Scientist: The target is a DUF7770 domain-containing protein from Claviceps: MDQNWVQKKFKEHDLQMTVNRIHVCVCRDGANADLEDQAFPPLNHWVIFLEIAHDHSVRMNMTPGGGPEGLQGELEISTKKYMFTDQTIHRLVFPTRGQPKVEDIVKLINANGLQKYDFCSEWEGCRFWVYTFISHLKRVGVIESGSAARTNQSIPYYYLNSLERIHRGARKGTFRTT

The starting minibinder is: MRLSPEQRAYYLRKLRRVRGSNPEVAPYMDALERGDLTPEQYDDLERIAQDKEDRGDDDLGDLMDFVRRRGR

Colleague: All structures and binding effects here are computed, and none is measured.

Scientist: The first round is R13K, in helix 1, where the binder's Arg13 rests against target Phe40. Is predicted binding lower or higher?

Colleague: Higher, so it becomes the running best. Lysine keeps the charge and the Phe40 contact, while binder Ala9 shifts toward target Trp123. The helix may settle more comfortably, though no clear cause emerges.

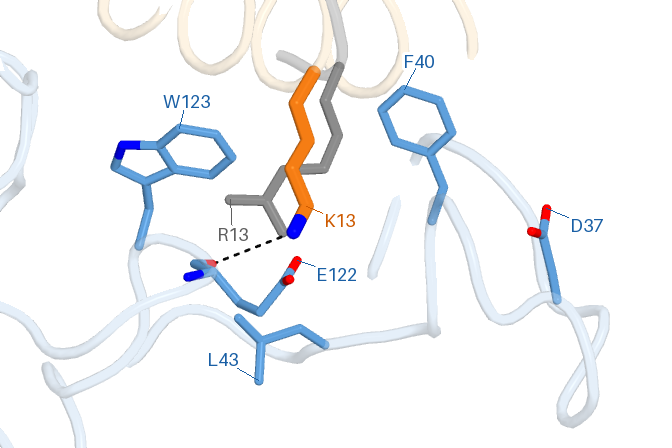
R13K near target Phe40, Leu43 and Trp123, with the old side chain gray, the new one orange and target residues blue. Dashes in these pictures mark polar contacts in a single prediction; the text goes by what most predictions agree on, which may be fewer bonds.

Scientist: In A9S+S21H, Ala9 touches target Trp123, and Ser21 only grazes the target. Is this a stronger or weaker candidate?

Colleague: Weaker, the predictions suggest. Ser9 meets target Phe40 instead, and His21 hydrogen-bonds to the target's Asp29 backbone. Binder Arg17 loses contacts, which may outweigh that gain.

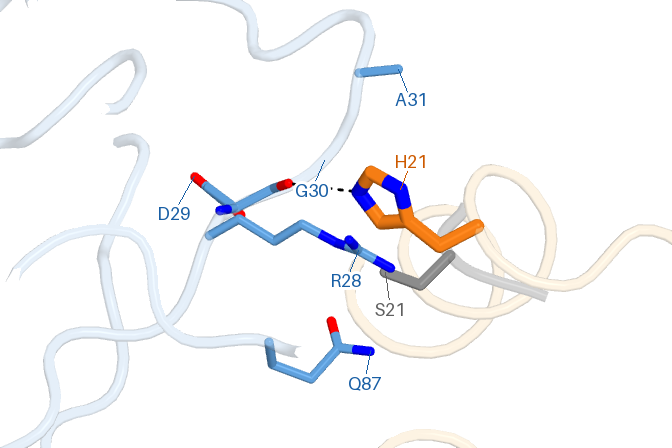
S21H beside target Arg28, Asp29 and Gly30.

Scientist: Y10V+R55H changes Tyr10, lying against target Pro64, Gly65 and Trp123, and helix 3's Arg55, which skims target Asp86. Does it compromise recognition?

Colleague: No, predicted recognition is about the same, so the running best stands. Val10 keeps those partners and His55 stays peripheral. A smaller nonpolar side chain can apparently serve at position 10.

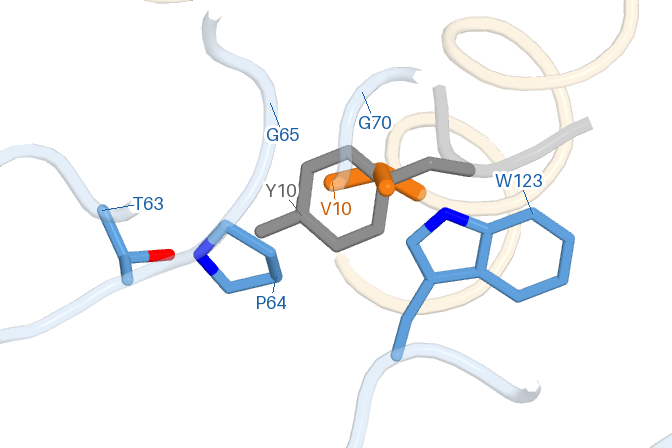
Y10V with target Pro64, Gly65 and Trp123.

Scientist: With R16F+D57N, Arg16 starts against target Phe40, and the loop residue Asp57 hydrogen-bonds to target Gln87. Is binding better, or not?

Colleague: Not better; essentially unchanged in the model, so neither is kept. Both new residues make only glancing contact. Binder Ser21 picks up a hydrogen bond to Gln87, perhaps compensating.

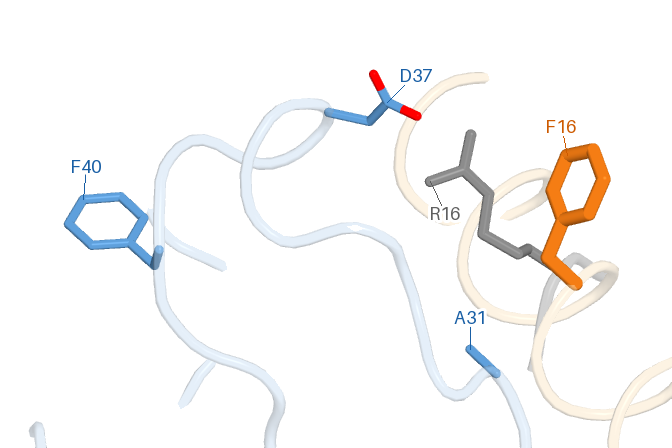
R16F near target Ala31, Asp37 and Phe40.

Scientist: Next is Y10W+S21V+E53K+R70L. Tyr10 sits against target Trp123 and Ser21 is marginal, while Glu53 and Arg70 form salt bridges with target Lys80 and Glu74, respectively. Lower or higher binding?

Colleague: Much lower, as predicted, with no reliable pose to inspect. Reversing one charge and removing another plausibly spoils both bridges, but no single mutation can be blamed.

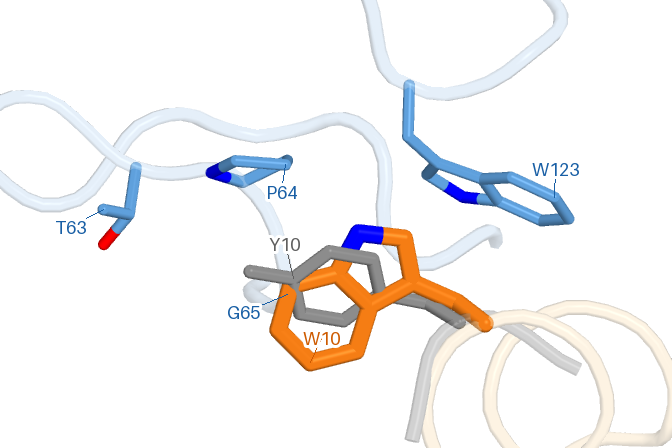
Y10W, with the variant laid onto the earlier design's pose, near target Pro64 and Trp123.

Scientist: In E6S+D57N, helix 1's Glu6 lies against target Glu69, and Asp57 bonds to target Gln87. Stronger or weaker candidate?

Colleague: Stronger, by prediction, and both mutations carry forward. Ser6 hydrogen-bonds to Glu69, Asn57 rests on Gln87, and binder Asp58 gains a salt bridge to target Lys80. Removing negative charges near target Glu69 and Asp86 probably eases repulsion.

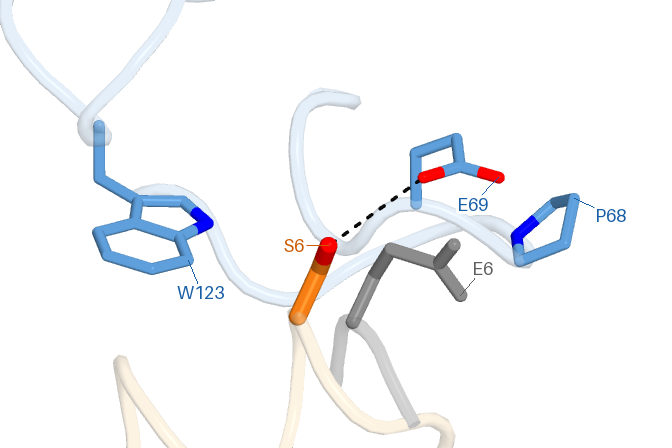
E6S beside target Pro68, Glu69 and Trp123.

Scientist: What about Y10R+Q50E+D65R+R70V? Tyr10 covers target Pro64, Gln50 and Asp65 engage target Lys9 and Lys8, and Arg70 holds target Gly65 and Glu74. Is recognition compromised?

Colleague: Yes, severely in the model, and the pose shifts. Glu50 pairs with Lys9 and Arg65 with target Glu74 and Glu76, but Arg10 moves toward target Phe40 and Val70 hardly reaches the surface. The new salt bridges seemingly cannot replace the original anchors.

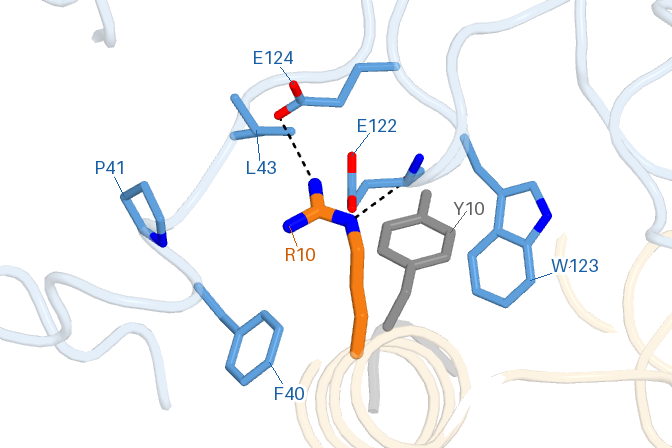
Y10R, with the old binder laid onto the new pose, near target Phe40, Glu122 and Trp123.

Scientist: D62E lengthens helix 4's Asp62, which bridges to target Lys8 and Arg59, close to target Glu76. Is binding better, or not?

Colleague: It is predicted to be far worse. Glu62 keeps Arg59 and bonds to target Asn61, but loses Lys8, and binder Ser6 lets go of target Glu69. With the charge unchanged, the extra methylene likely misplaces the carboxylate.

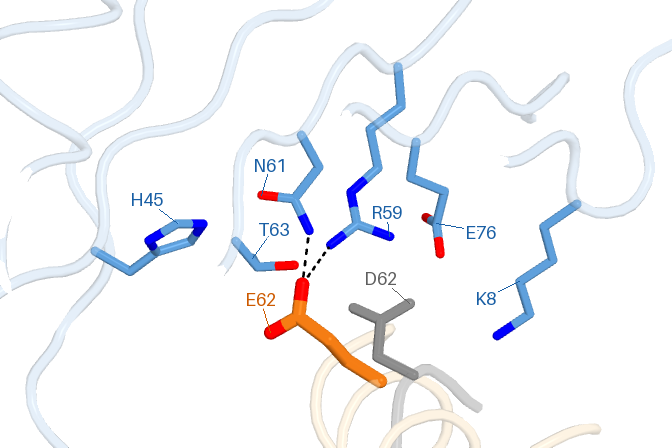
D62E among target Lys8, Arg59, Asn61 and Glu76.

Scientist: A9P+Y10K replaces Ala9, against target Phe40 and Trp123, and Tyr10, against target Pro64, Gly65 and Trp123. Lower or higher binding?

Colleague: Far lower in the predictions. Pro9 only brushes Phe40, while Lys10 keeps Trp123 but leaves Pro64 for the target's Gly70 backbone. Proline may distort the helix, and lysine may suit this nonpolar patch poorly.

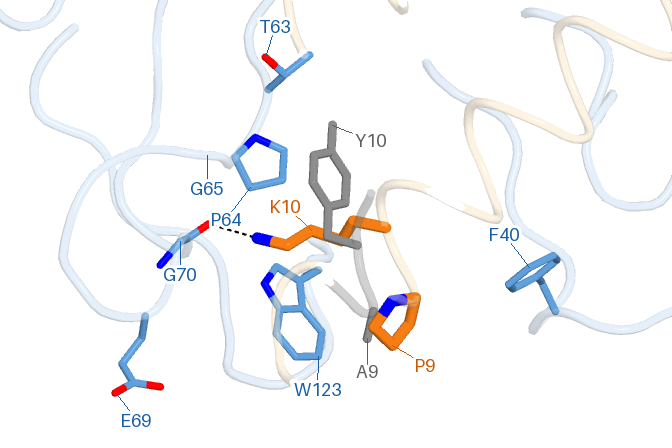
Y10K and A9P near target Phe40, Pro64, Gly70 and Trp123.

Scientist: R55K alters Arg55, at the fringe near target Asp86. Stronger or weaker candidate?

Colleague: Neither; it looks equivalent in the model and is set aside. Lysine is just as peripheral, so this position probably contributes little.

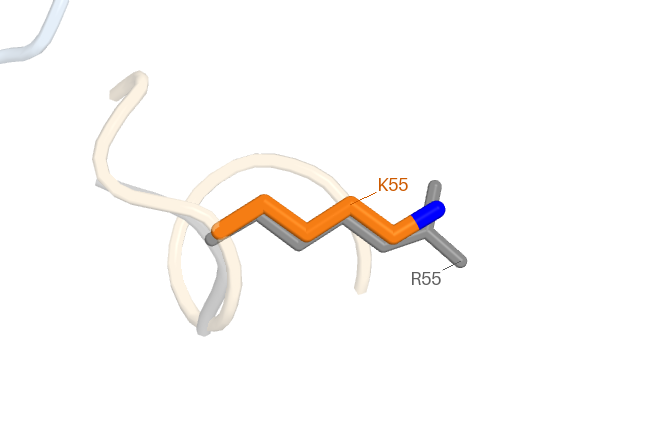
R55K, with no target residue close enough to be drawn.

Scientist: In A9F+K13L, both old residues touch target Phe40, and Ala9 also meets target Trp123. Does recognition suffer?

Colleague: No, predicted recognition is essentially unaffected, and the running best stays. Phe9 and Leu13 keep the same partners, so added hydrophobic bulk here seems tolerated without being rewarded.

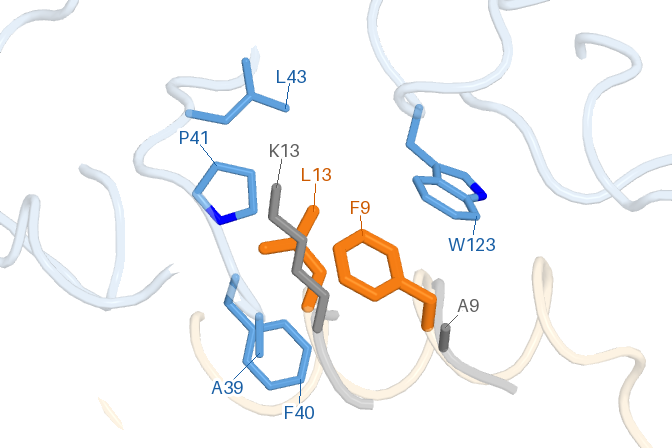
A9F and K13L beside target Phe40, Leu43 and Trp123.

Scientist: Then comes S4T+L12R+K13R+G35L. Ser4 bonds to the target's Pro68 backbone, Lys13 touches target Phe40, and Leu12 and Gly35 have no stable contact. Is binding better, or not?

Colleague: Better, yes, as computed, and all four are kept. The restored Arg13 spans target Phe40 and Leu43, while the other three make no lasting contact. Since lysine won earlier, the gain may depend on the accompanying mutations.

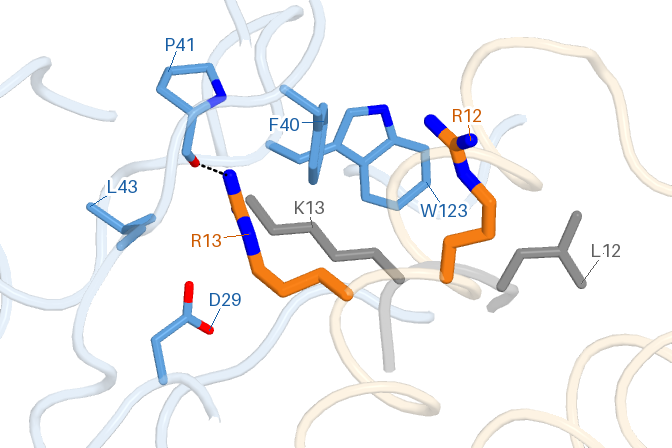
K13R and L12R near target Asp29, Phe40 and Leu43.

Scientist: For Y10R+D59G, Tyr10 lies on target Pro64 and Trp123, and helix 4's Asp59 skims target Gln87. Lower or higher binding?

Colleague: Lower, the model says. Arg10 bonds to the Pro64 backbone but gives up Trp123, and Gly59 stays marginal. Lost aromatic packing or a helix loosened by glycine could each be responsible.

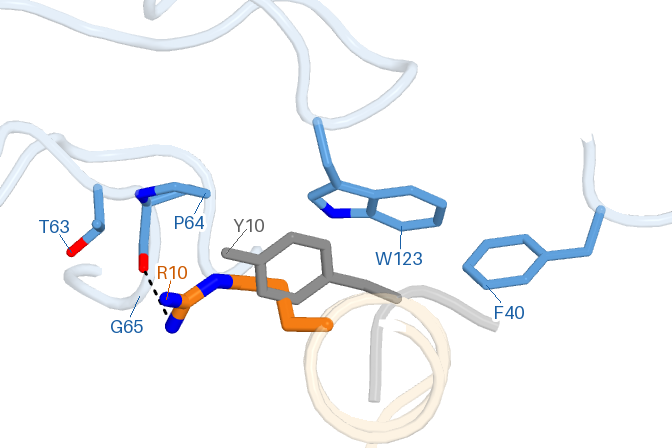
Y10R with target Pro64, Gly65 and Trp123.

Scientist: Consider R13D+G61K+D62Q+R69Q. Arg13 touches target Phe40 and Leu43, and Gly61's backbone bonds to target Lys8. Asp62 and Arg69 bridge to target Arg59 and Glu74, respectively. Stronger or weaker candidate?

Colleague: Much weaker by prediction, with a shifted pose. Asp13 keeps only Phe40, Lys61 finds no steady partner, Gln62 loses its bridge, and Gln69 holds Glu74 by just a hydrogen bond. Weakened charge pairing along helix 4 is a likely contributor.

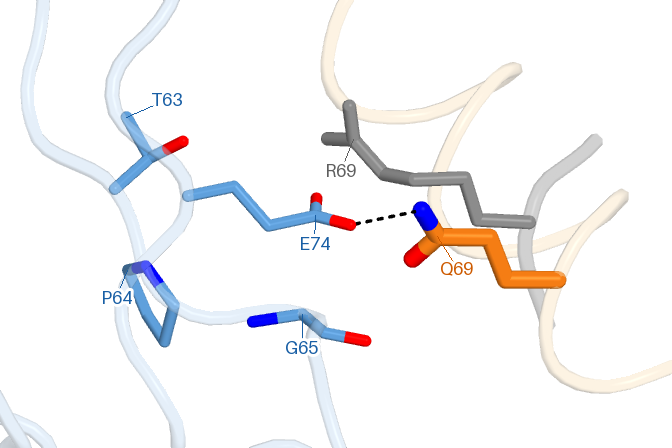
R69Q near target Gly65 and Glu74.

Scientist: In S6K+R13V, Ser6 hydrogen-bonds to target Trp123, and Arg13 lies across target Phe40 and Leu43. Is recognition compromised?

Colleague: No, it is modelled as about equal, so neither is adopted. Lys6 meets target Leu71 and Val13 retains Leu43. This stretch of helix 1 appears able to trade contacts.

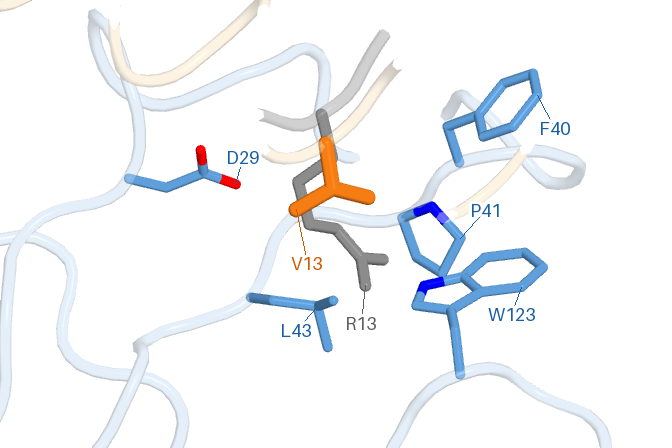
R13V beside target Phe40 and Leu43.

Scientist: K14L+V67L changes residues in helices 1 and 4, neither steadily touching the target. Is binding better, or not?

Colleague: Better, in the predictions, making this the running best. Neither leucine gains a stable target contact, though binder Thr4 now engages target Glu69. Leucine favors helices and might firm up the binder's fold, but the contacts don't establish that.

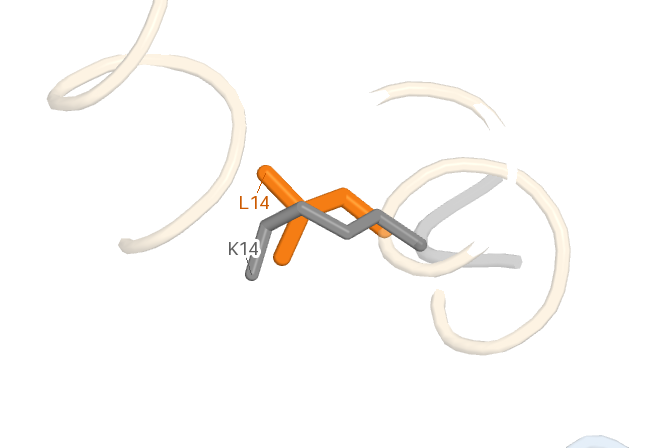
K14L, with no target residue near enough to be drawn.

Scientist: Q7N shortens helix 1's Gln7, which bonds to the target's Gly65 backbone and touches target Gly70. Lower or higher binding?

Colleague: Neither; predicted binding is essentially the same, and Gln7 stays. Asparagine loses Gly70 but preserves the backbone bond, which may be what matters.

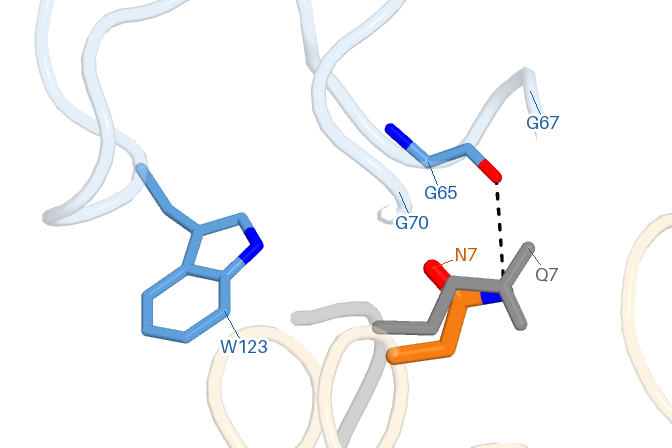
Q7N near target Gly65, Gly67 and Gly70.

Scientist: Which design comes out best overall?

Colleague: The one carrying S4T+E6S+L12R+K14L+G35L+D57N+V67L. It is predicted to bind far better than the start, with a confidently modelled interface: MRLTPSQRAYYRRLLRRVRGSNPEVAPYMDALERLDLTPEQYDDLERIAQDKEDRGNDDLGDLMDFLRRRGR

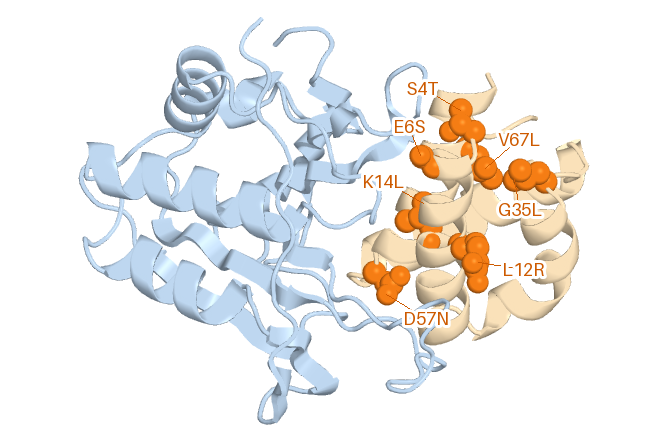
The whole final complex, with the target pale blue, the binder pale orange and side chains differing from the start as orange spheres.

Scientist: So what does this target want from a binder?

Colleague: The predictions favor complementary charges along its strands. Binder Glu53, Asp58, Asp62 and Asp65 face the target's Lys8, Lys9, Arg59 and Lys80, while binder Arg69 and Arg70 pair with target Glu74. Position 62 has the clearest evidence, preferring short aspartate over glutamate.

In helix 1, they favor tyrosine or valine at position 10 against target Pro64 and Trp123, and an amide at position 7 for the target's Gly65 backbone. Binder Arg12, Arg13 and Arg16 gather around target Phe40, with the latter two also pairing with target Asp29, although positions 13 and 16 tolerate nonpolar replacements. Neutral polar residues at binder positions 6 and 57, and leucines at 14 and 67, are favored as pairs.

The predictions argue against removing or reversing the binder's paired charges, placing a positive charge at position 10, or putting proline or glycine into its contacting helices, though those warnings all come from combined mutations.